Fitting a minibinder around a metalloprotease loop

An exposed phenylalanine on a glycine-rich loop poses a mixed chemical problem. Its ring is oily, the backbone beside it is polar, and on this target, a metalloprotease, charges of both signs lie close by. The binder facing this surface was an 89-residue minibinder.

Target sequence: MRIQVSRTGGFAGIARDGEVETSGRADASEWEALAEAAVGASPGGRPAGVPDGFRYRITVGDRTVDCADPRLTEAQRTLISRVLKEGA

Starting binder: SRILRLVEEIYQEMVADGHKDDGLVEDFQFAVRFVREAVRTGSPVLFRGARPLLLRMIRIVRRELPDFKDPGAAERVRQLLDELERLLN

Modelled complex:
């Protein structure tokens, strides 16, 4: 399962991207459960966010969710942090 | 430079209070490096770029003050932000 996160915005305007491939990982089921939670509960539409806040795009397989601070679910916040810290 | 020291102090207080928003920490690290380079080179172009960057930083940090764990740190940062804004205007 391919998991991608892009982050834009912030006061410095620095874009970041991360990607994790879960195939062959010892923690694959944990990653996949977190990814499904992050994309499965999100309402559609483009969130408004706050001025100079971060905006995110999460892609899990063929599914894509847009979300923004401060309206991240716990799953979204956790997945974003892990992908950007641990991903390639 | 007085601006650089203020930015560095604000950054240190944010880190010490345990702000773990990776994006915000990264934006701060960028701001410190940007101002440090402006001071090092004396570049008028970099100083012109620093002003809007730092004004946005001030707005963001003011929005974060209610979430500080230590009220003393929040008050110190508020004072640093007020002084920094005064120097930028």

In the starting model, the binder's second and third helices closed around target F11 and A12, with charged side chains reaching toward the edges of the site. Every structure and binding verdict here came from computation, with no experiment behind it. Each mutant was compared with its parent, the best design at that point.

1. F28K/R59K put lysines in place of F28, which lay against target F11, and R59, which formed a salt bridge with target D52. The model estimated that binding fell sharply, and it found no reliable pose. Burying a charge beside an aromatic ring seemed the likelier cause, since position 59 stayed positive, but the two mutations were not separated.

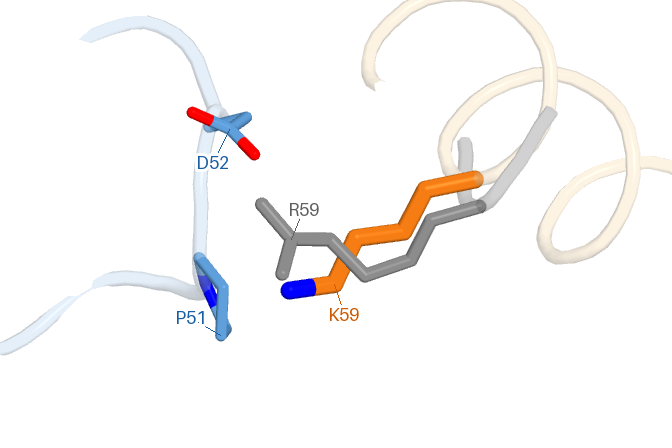
R59K laid onto the parent's pose, with the old side chain in gray, the new one in orange and target P51 and D52 in blue. In every panel, a dashed line is a polar contact in that particular model; the text follows the consensus of the predictions, so the two can differ.

2. F30Y/I60F added a hydroxyl to F30, which covered target A12 and I14, and enlarged I60, which touched target F11 and D52. The mutant was predicted to hold on far more loosely than the parent. Its placement was uncertain, so crowding at 60 and unwelcome polarity at 30 both remained possible explanations.

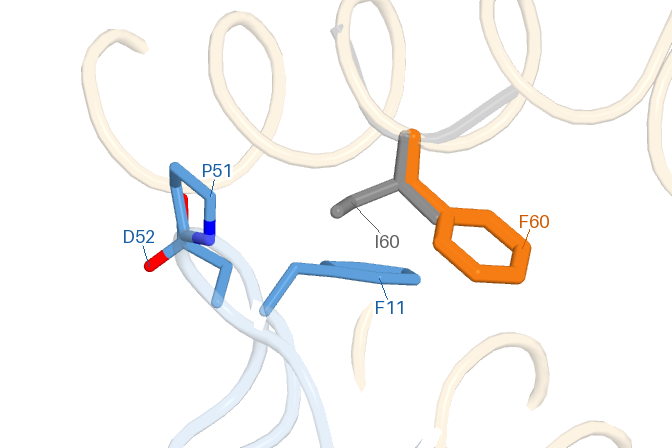
I60F laid onto the parent's pose beside target F11, P51 and D52.

3. R56Y replaced a helix 3 arginine that hydrogen-bonded to the backbone of target F11 and leaned on target D52. This mutant was modelled to bind much less tightly, with no dependable pose. A rigid, neutral ring probably could not copy arginine's flexible reach to the backbone or its attraction to the aspartate.

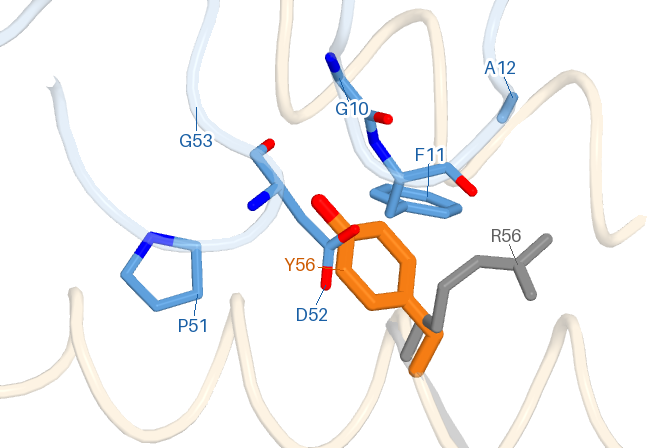
R56Y on the parent's pose, among target G10, F11, A12, P51, D52 and G53.

4. R56L/M57W changed the same arginine along with M57, one of the side chains surrounding target F11. The calculation showed a large loss in affinity and left the complex poorly defined. Leucine had no side-chain hydrogen bond to offer, and tryptophan may have been too bulky for the space beside the ring.

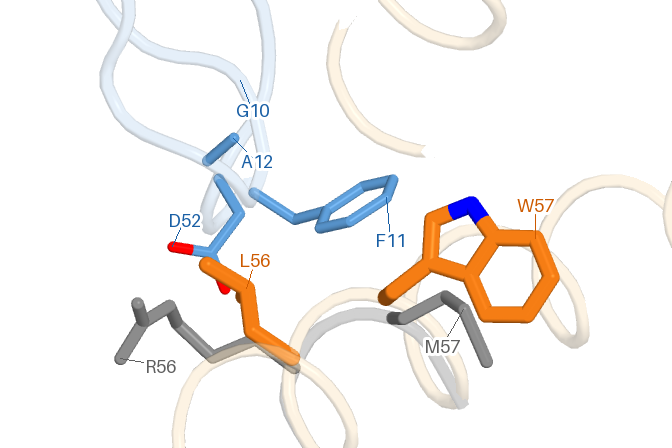
R56L/M57W on the parent's pose, with target G10, F11, A12 and D52.

5. L53V/M57A shortened two helix 3 residues: L53 touched target F11 and A12, and M57 touched F11. By the model's reckoning, the mutant bound far worse. No convincing pose emerged, perhaps because trimming both side chains removed too much of one wall of the hydrophobic pocket.

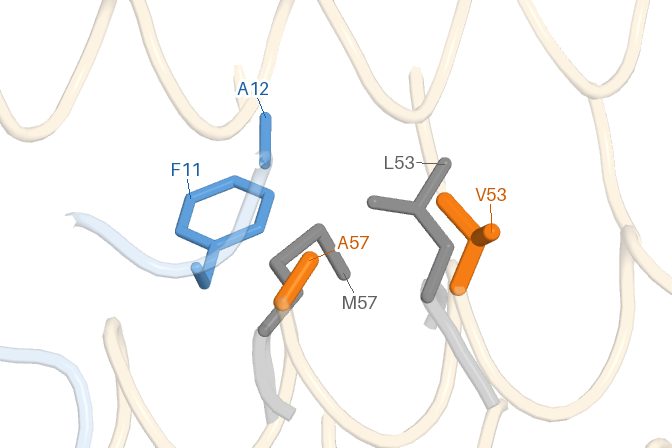
L53V/M57A on the parent's pose, next to target F11 and A12.

6. D27I/R56I placed isoleucine at two polar positions. Binder D27 lay along target G10, F11 and A12 and hydrogen-bonded to the backbone of the latter two, while R56 also bonded to the F11 backbone. The pair was expected to weaken binding greatly, and the binder could not be placed with confidence. Isoleucines would presumably cover the loop's polar groups without giving them partners.

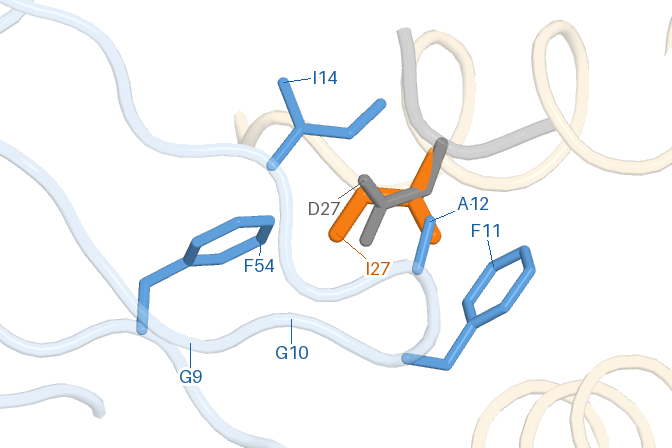
D27I on the parent's pose, near target G9, G10, F11, A12, I14 and F54.

7. R56M exchanged the arginine between target F11 and D52 for another long, flexible side chain. The model estimated that binding was greatly diminished, and gave no trustworthy pose. Together with R56Y, this suggested that size and flexibility were not enough, and that the position needed arginine's charged, hydrogen-bonding tip.

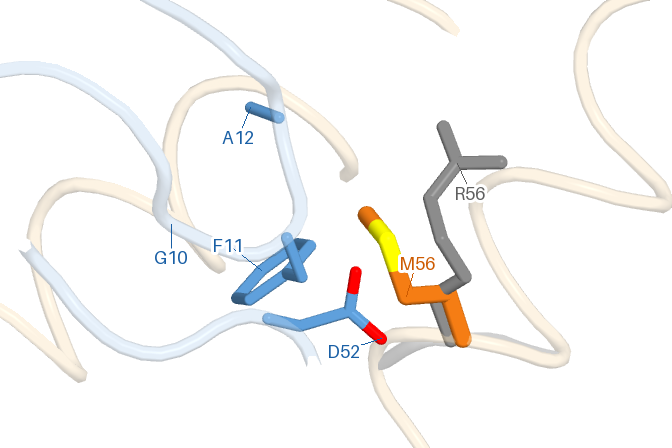
R56M on the parent's pose, with target G10, F11, A12 and D52.

8. R63D reversed the charge of a helix 3 residue that rested on target V50 and hydrogen-bonded to the backbone of target P51. The predicted grip was far looser than the parent's, with no settled arrangement. Aspartate could not donate that hydrogen bond, and it may also have been repelled by nearby target D52.

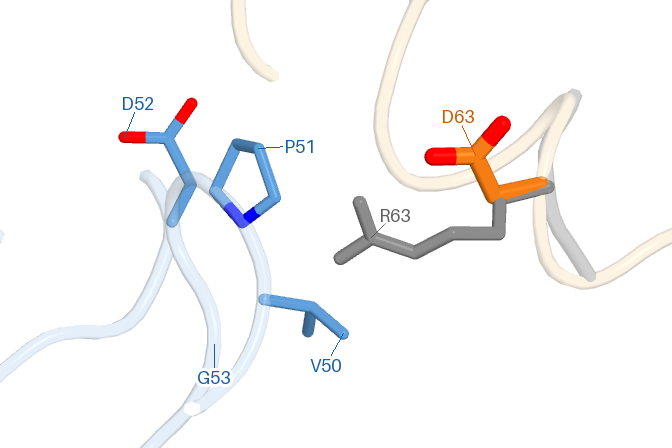
R63D on the parent's pose, alongside target V50, P51, D52 and G53.

9. F28V swapped the helix 2 ring that met target F11 for a small, branched side chain. This mutant was computed to bind more tightly and became the parent. V28 still touched F11, and binder D21 gained a contact with target F54, while binder D27 and L53 lost their contacts with target G10 and A12, respectively. A smaller residue that stayed hydrophobic may have let the target ring sit more comfortably.

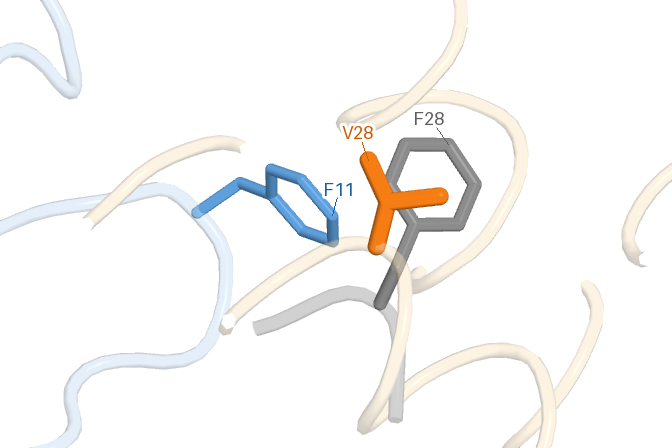
F28V beside target F11.

10. F30E put an acid where the binder's phenylalanine had covered target A12 and I14. Predicted affinity dropped steeply. E30 kept only the I14 contact; elsewhere, target F54 met binder D27 instead of D21, and binder L53 regained A12. A carboxylate was probably a poor cover for this nonpolar patch.

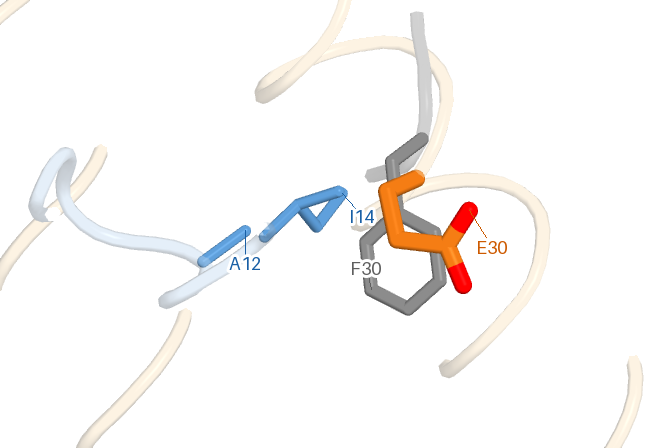
F30E with target A12 and I14.

11. V28I/M57V enlarged one residue touching target F11 and shortened another on the neighbouring helix. The mutant probably bound far worse, according to the model, which could not settle on a pose. Shifting bulk across the pocket may have spoiled its shape even though the lining stayed hydrophobic, though either mutation could have been responsible.

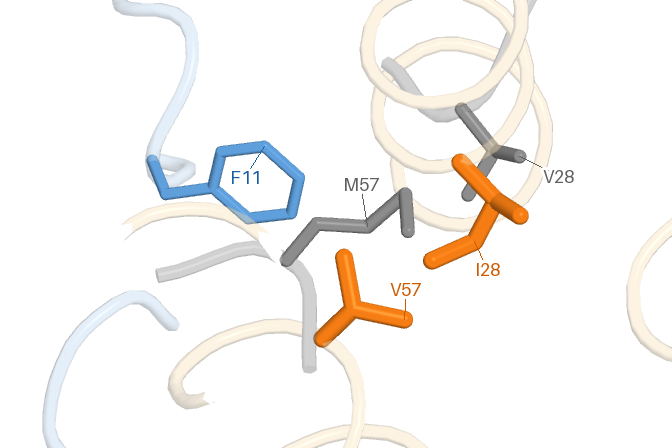
V28I/M57V around target F11.

12. G23A added a methyl group to a helix 2 glycine that only grazed target R7 and F54. It was expected to weaken binding severely. A23 pressed against both residues, and F54 traded its contact with binder D21 for one with D27. Alanine usually suits a helix better than glycine, but here the helix apparently passed too close to the target to fit a side chain comfortably.

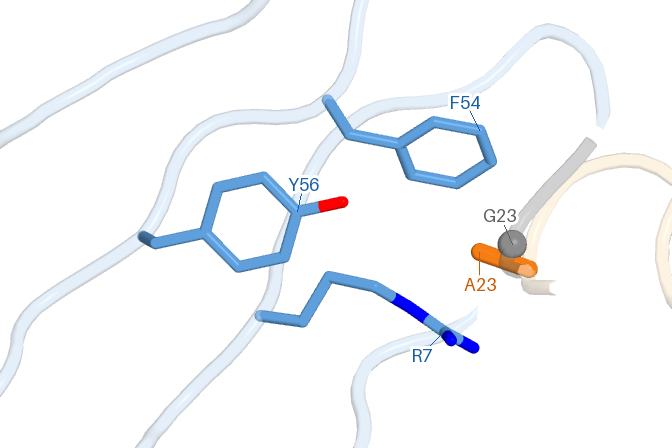
G23A facing target R7, F54 and Y56.

13. D21N neutralized a binder loop aspartate that touched target F54 and sat near the like charge of target D69. The model estimated that this boosted binding, and the mutant became the parent. N21 gave up the F54 contact and hydrogen-bonded to D69. An amide of nearly the same size had plausibly turned a repulsion into an attraction.

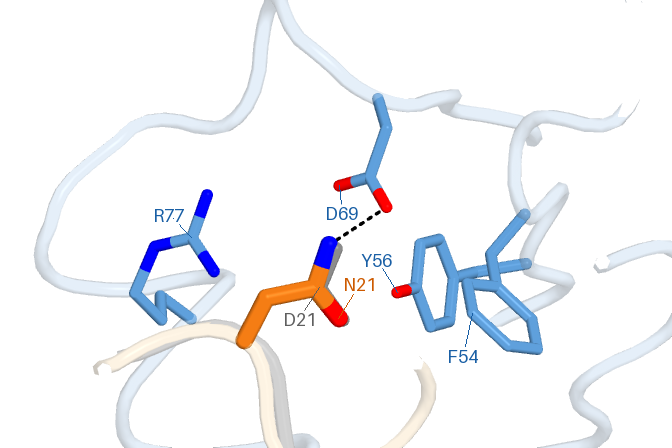
D21N among target F54, Y56, D69 and R77.

14. D22E lengthened a helix 2 acid that formed a hydrogen bond with target S81 and a salt bridge with target K85. The modelled binder held on about as tightly as the parent, which was kept. E22 made both interactions too, suggesting that this edge of the site could accommodate either length.

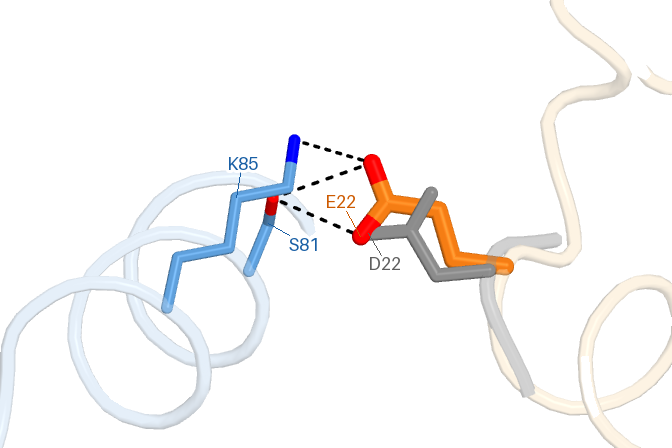
D22E with target S81 and K85.

15. F30V/A31G shrank adjacent helix 2 residues, F30 over target A12 and I14, and A31 against target F11. This mutant was predicted to bind much less tightly. V30 reached only A12, and G31 made no lasting contact. Lost hydrophobic coverage was a likely cause, and glycine may also have loosened the helix.

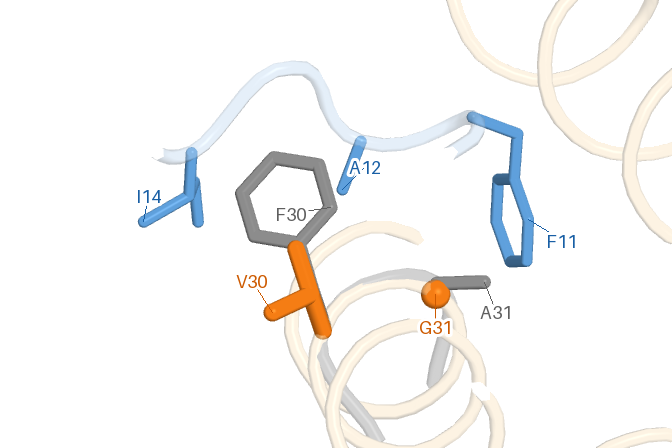
F30V/A31G near target F11, A12 and I14.

16. E26F replaced the helix 2 glutamate that bridged to R7 and R16 on the target's strands. The computed result was a large loss in affinity. F26 found target I14, but both salt bridges were gone. One nonpolar contact apparently could not make up for taking the countercharge away from two arginines.

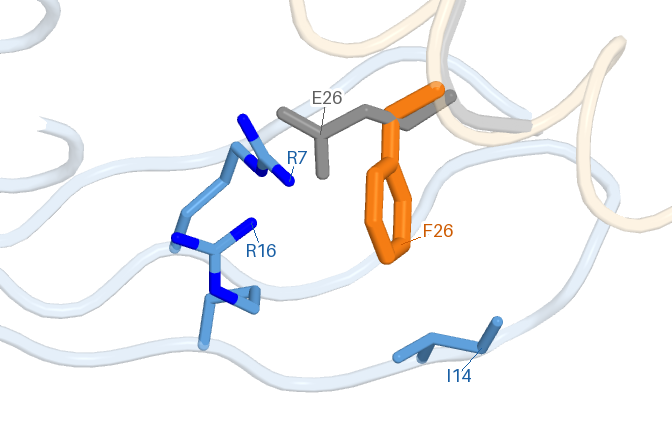
E26F with target R7, I14 and R16.

17. K20I/I60S changed a loop lysine lying against the similarly charged target R77, and the helix 3 isoleucine touching target F11 and D52. The pair was expected to improve binding and was carried forward. I20 had no stable contact, S60 only brushed F11 and D52, and binder N21 now touched target F54. Relief of charge repulsion or of crowding could have explained the gain, but neither mutation was tested alone.

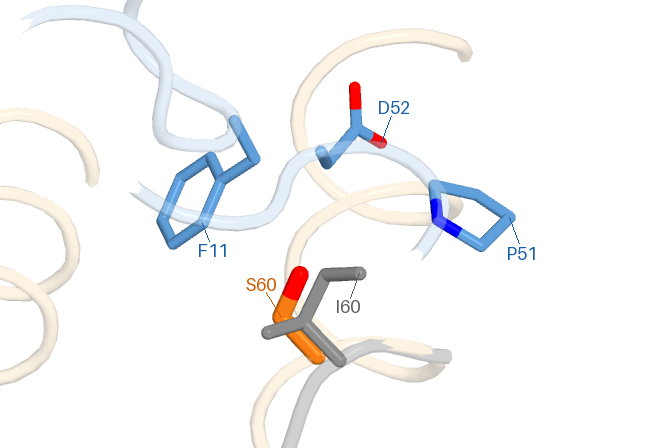
I60S beside target F11, P51 and D52.

18. I20K/A31L restored lysine where I20 had made no lasting contact, and enlarged the alanine facing target F11. The prediction was that this mutant bound better, so it became the parent. L31 lay against F11 and K20 returned to target R77; binder N21 left target F54, and binder E64 came near the like charge of target D69. Leucine may have enclosed the ring more fully, although the lysine's share was unknown.

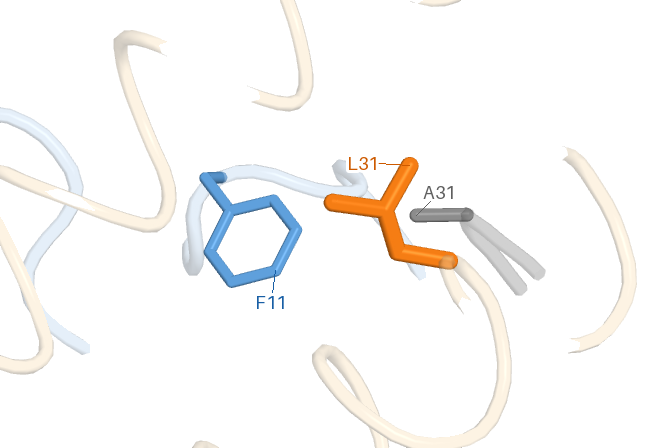
A31L next to target F11.

19. L24I/E64D moved the branch point of a helix 2 leucine that touched target F11, and shortened the helix 3 acid near target D69. The model estimated that binding fell sharply, and the parent stayed. The pose shifted: I24 met target D52 instead of F11, and D64 had no steady partner. Binder N21 switched its hydrogen bond from D69 to the target P51 backbone, D22 left target S81 for F54 and D69, and K20 lost target R77. Isoleucine's shape may have disturbed the pocket, but E64D could also have contributed.

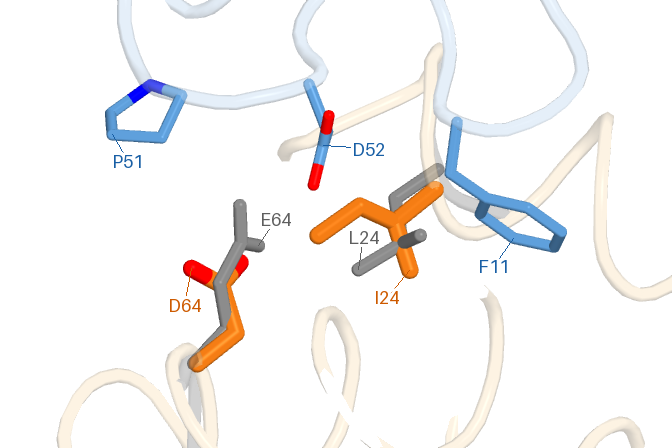
L24I/E64D with the parent laid onto the new pose, near target F11, P51 and D52.

The best design overall was mutant 18, which differed from the start by D21N/F28V/A31L/I60S. It was predicted to bind far better than the starting binder, with a confidently modelled interface.

Final binder: SRILRLVEEIYQEMVADGHKNDGLVEDVQFLVRFVREAVRTGSPVLFRGARPLLLRMIRSVRRELPDFKDPGAAERVRQLLDELERLLN

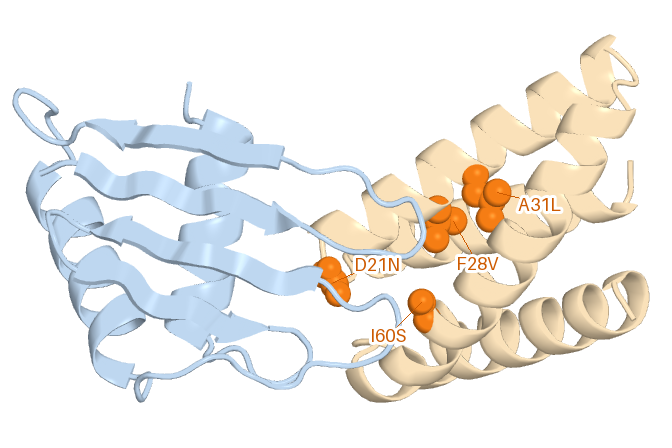
The final complex, with the target in pale blue, the binder in pale orange and the side chains that differ from the start as orange spheres.

The predictions favored a closely shaped hydrophobic pocket for target F11, lined by binder L24, V28, L31 and M57, with F30 covering target A12 and I14. Valine was preferred to phenylalanine at 28. Leucine at 31 and serine at 60 each arrived with another mutation, so their separate value stayed uncertain.

Around that pocket, the favored binder matched the target's polar groups. It offered D27 to the F11 and A12 backbone, R56 and R59 to D52, and R63 to the P51 backbone. It also set E26 against target R7 and R16, a neutral amide at 21 against target D69, and either acid at 22 near target S81.

The predictions argued against uncharged replacements for binder R56, acids at 30 or 63, a ring in place of E26, and even a methyl group at G23. They also called for care with mild-looking swaps at 24, 53 and 57, since every double mutant that included one fared much worse.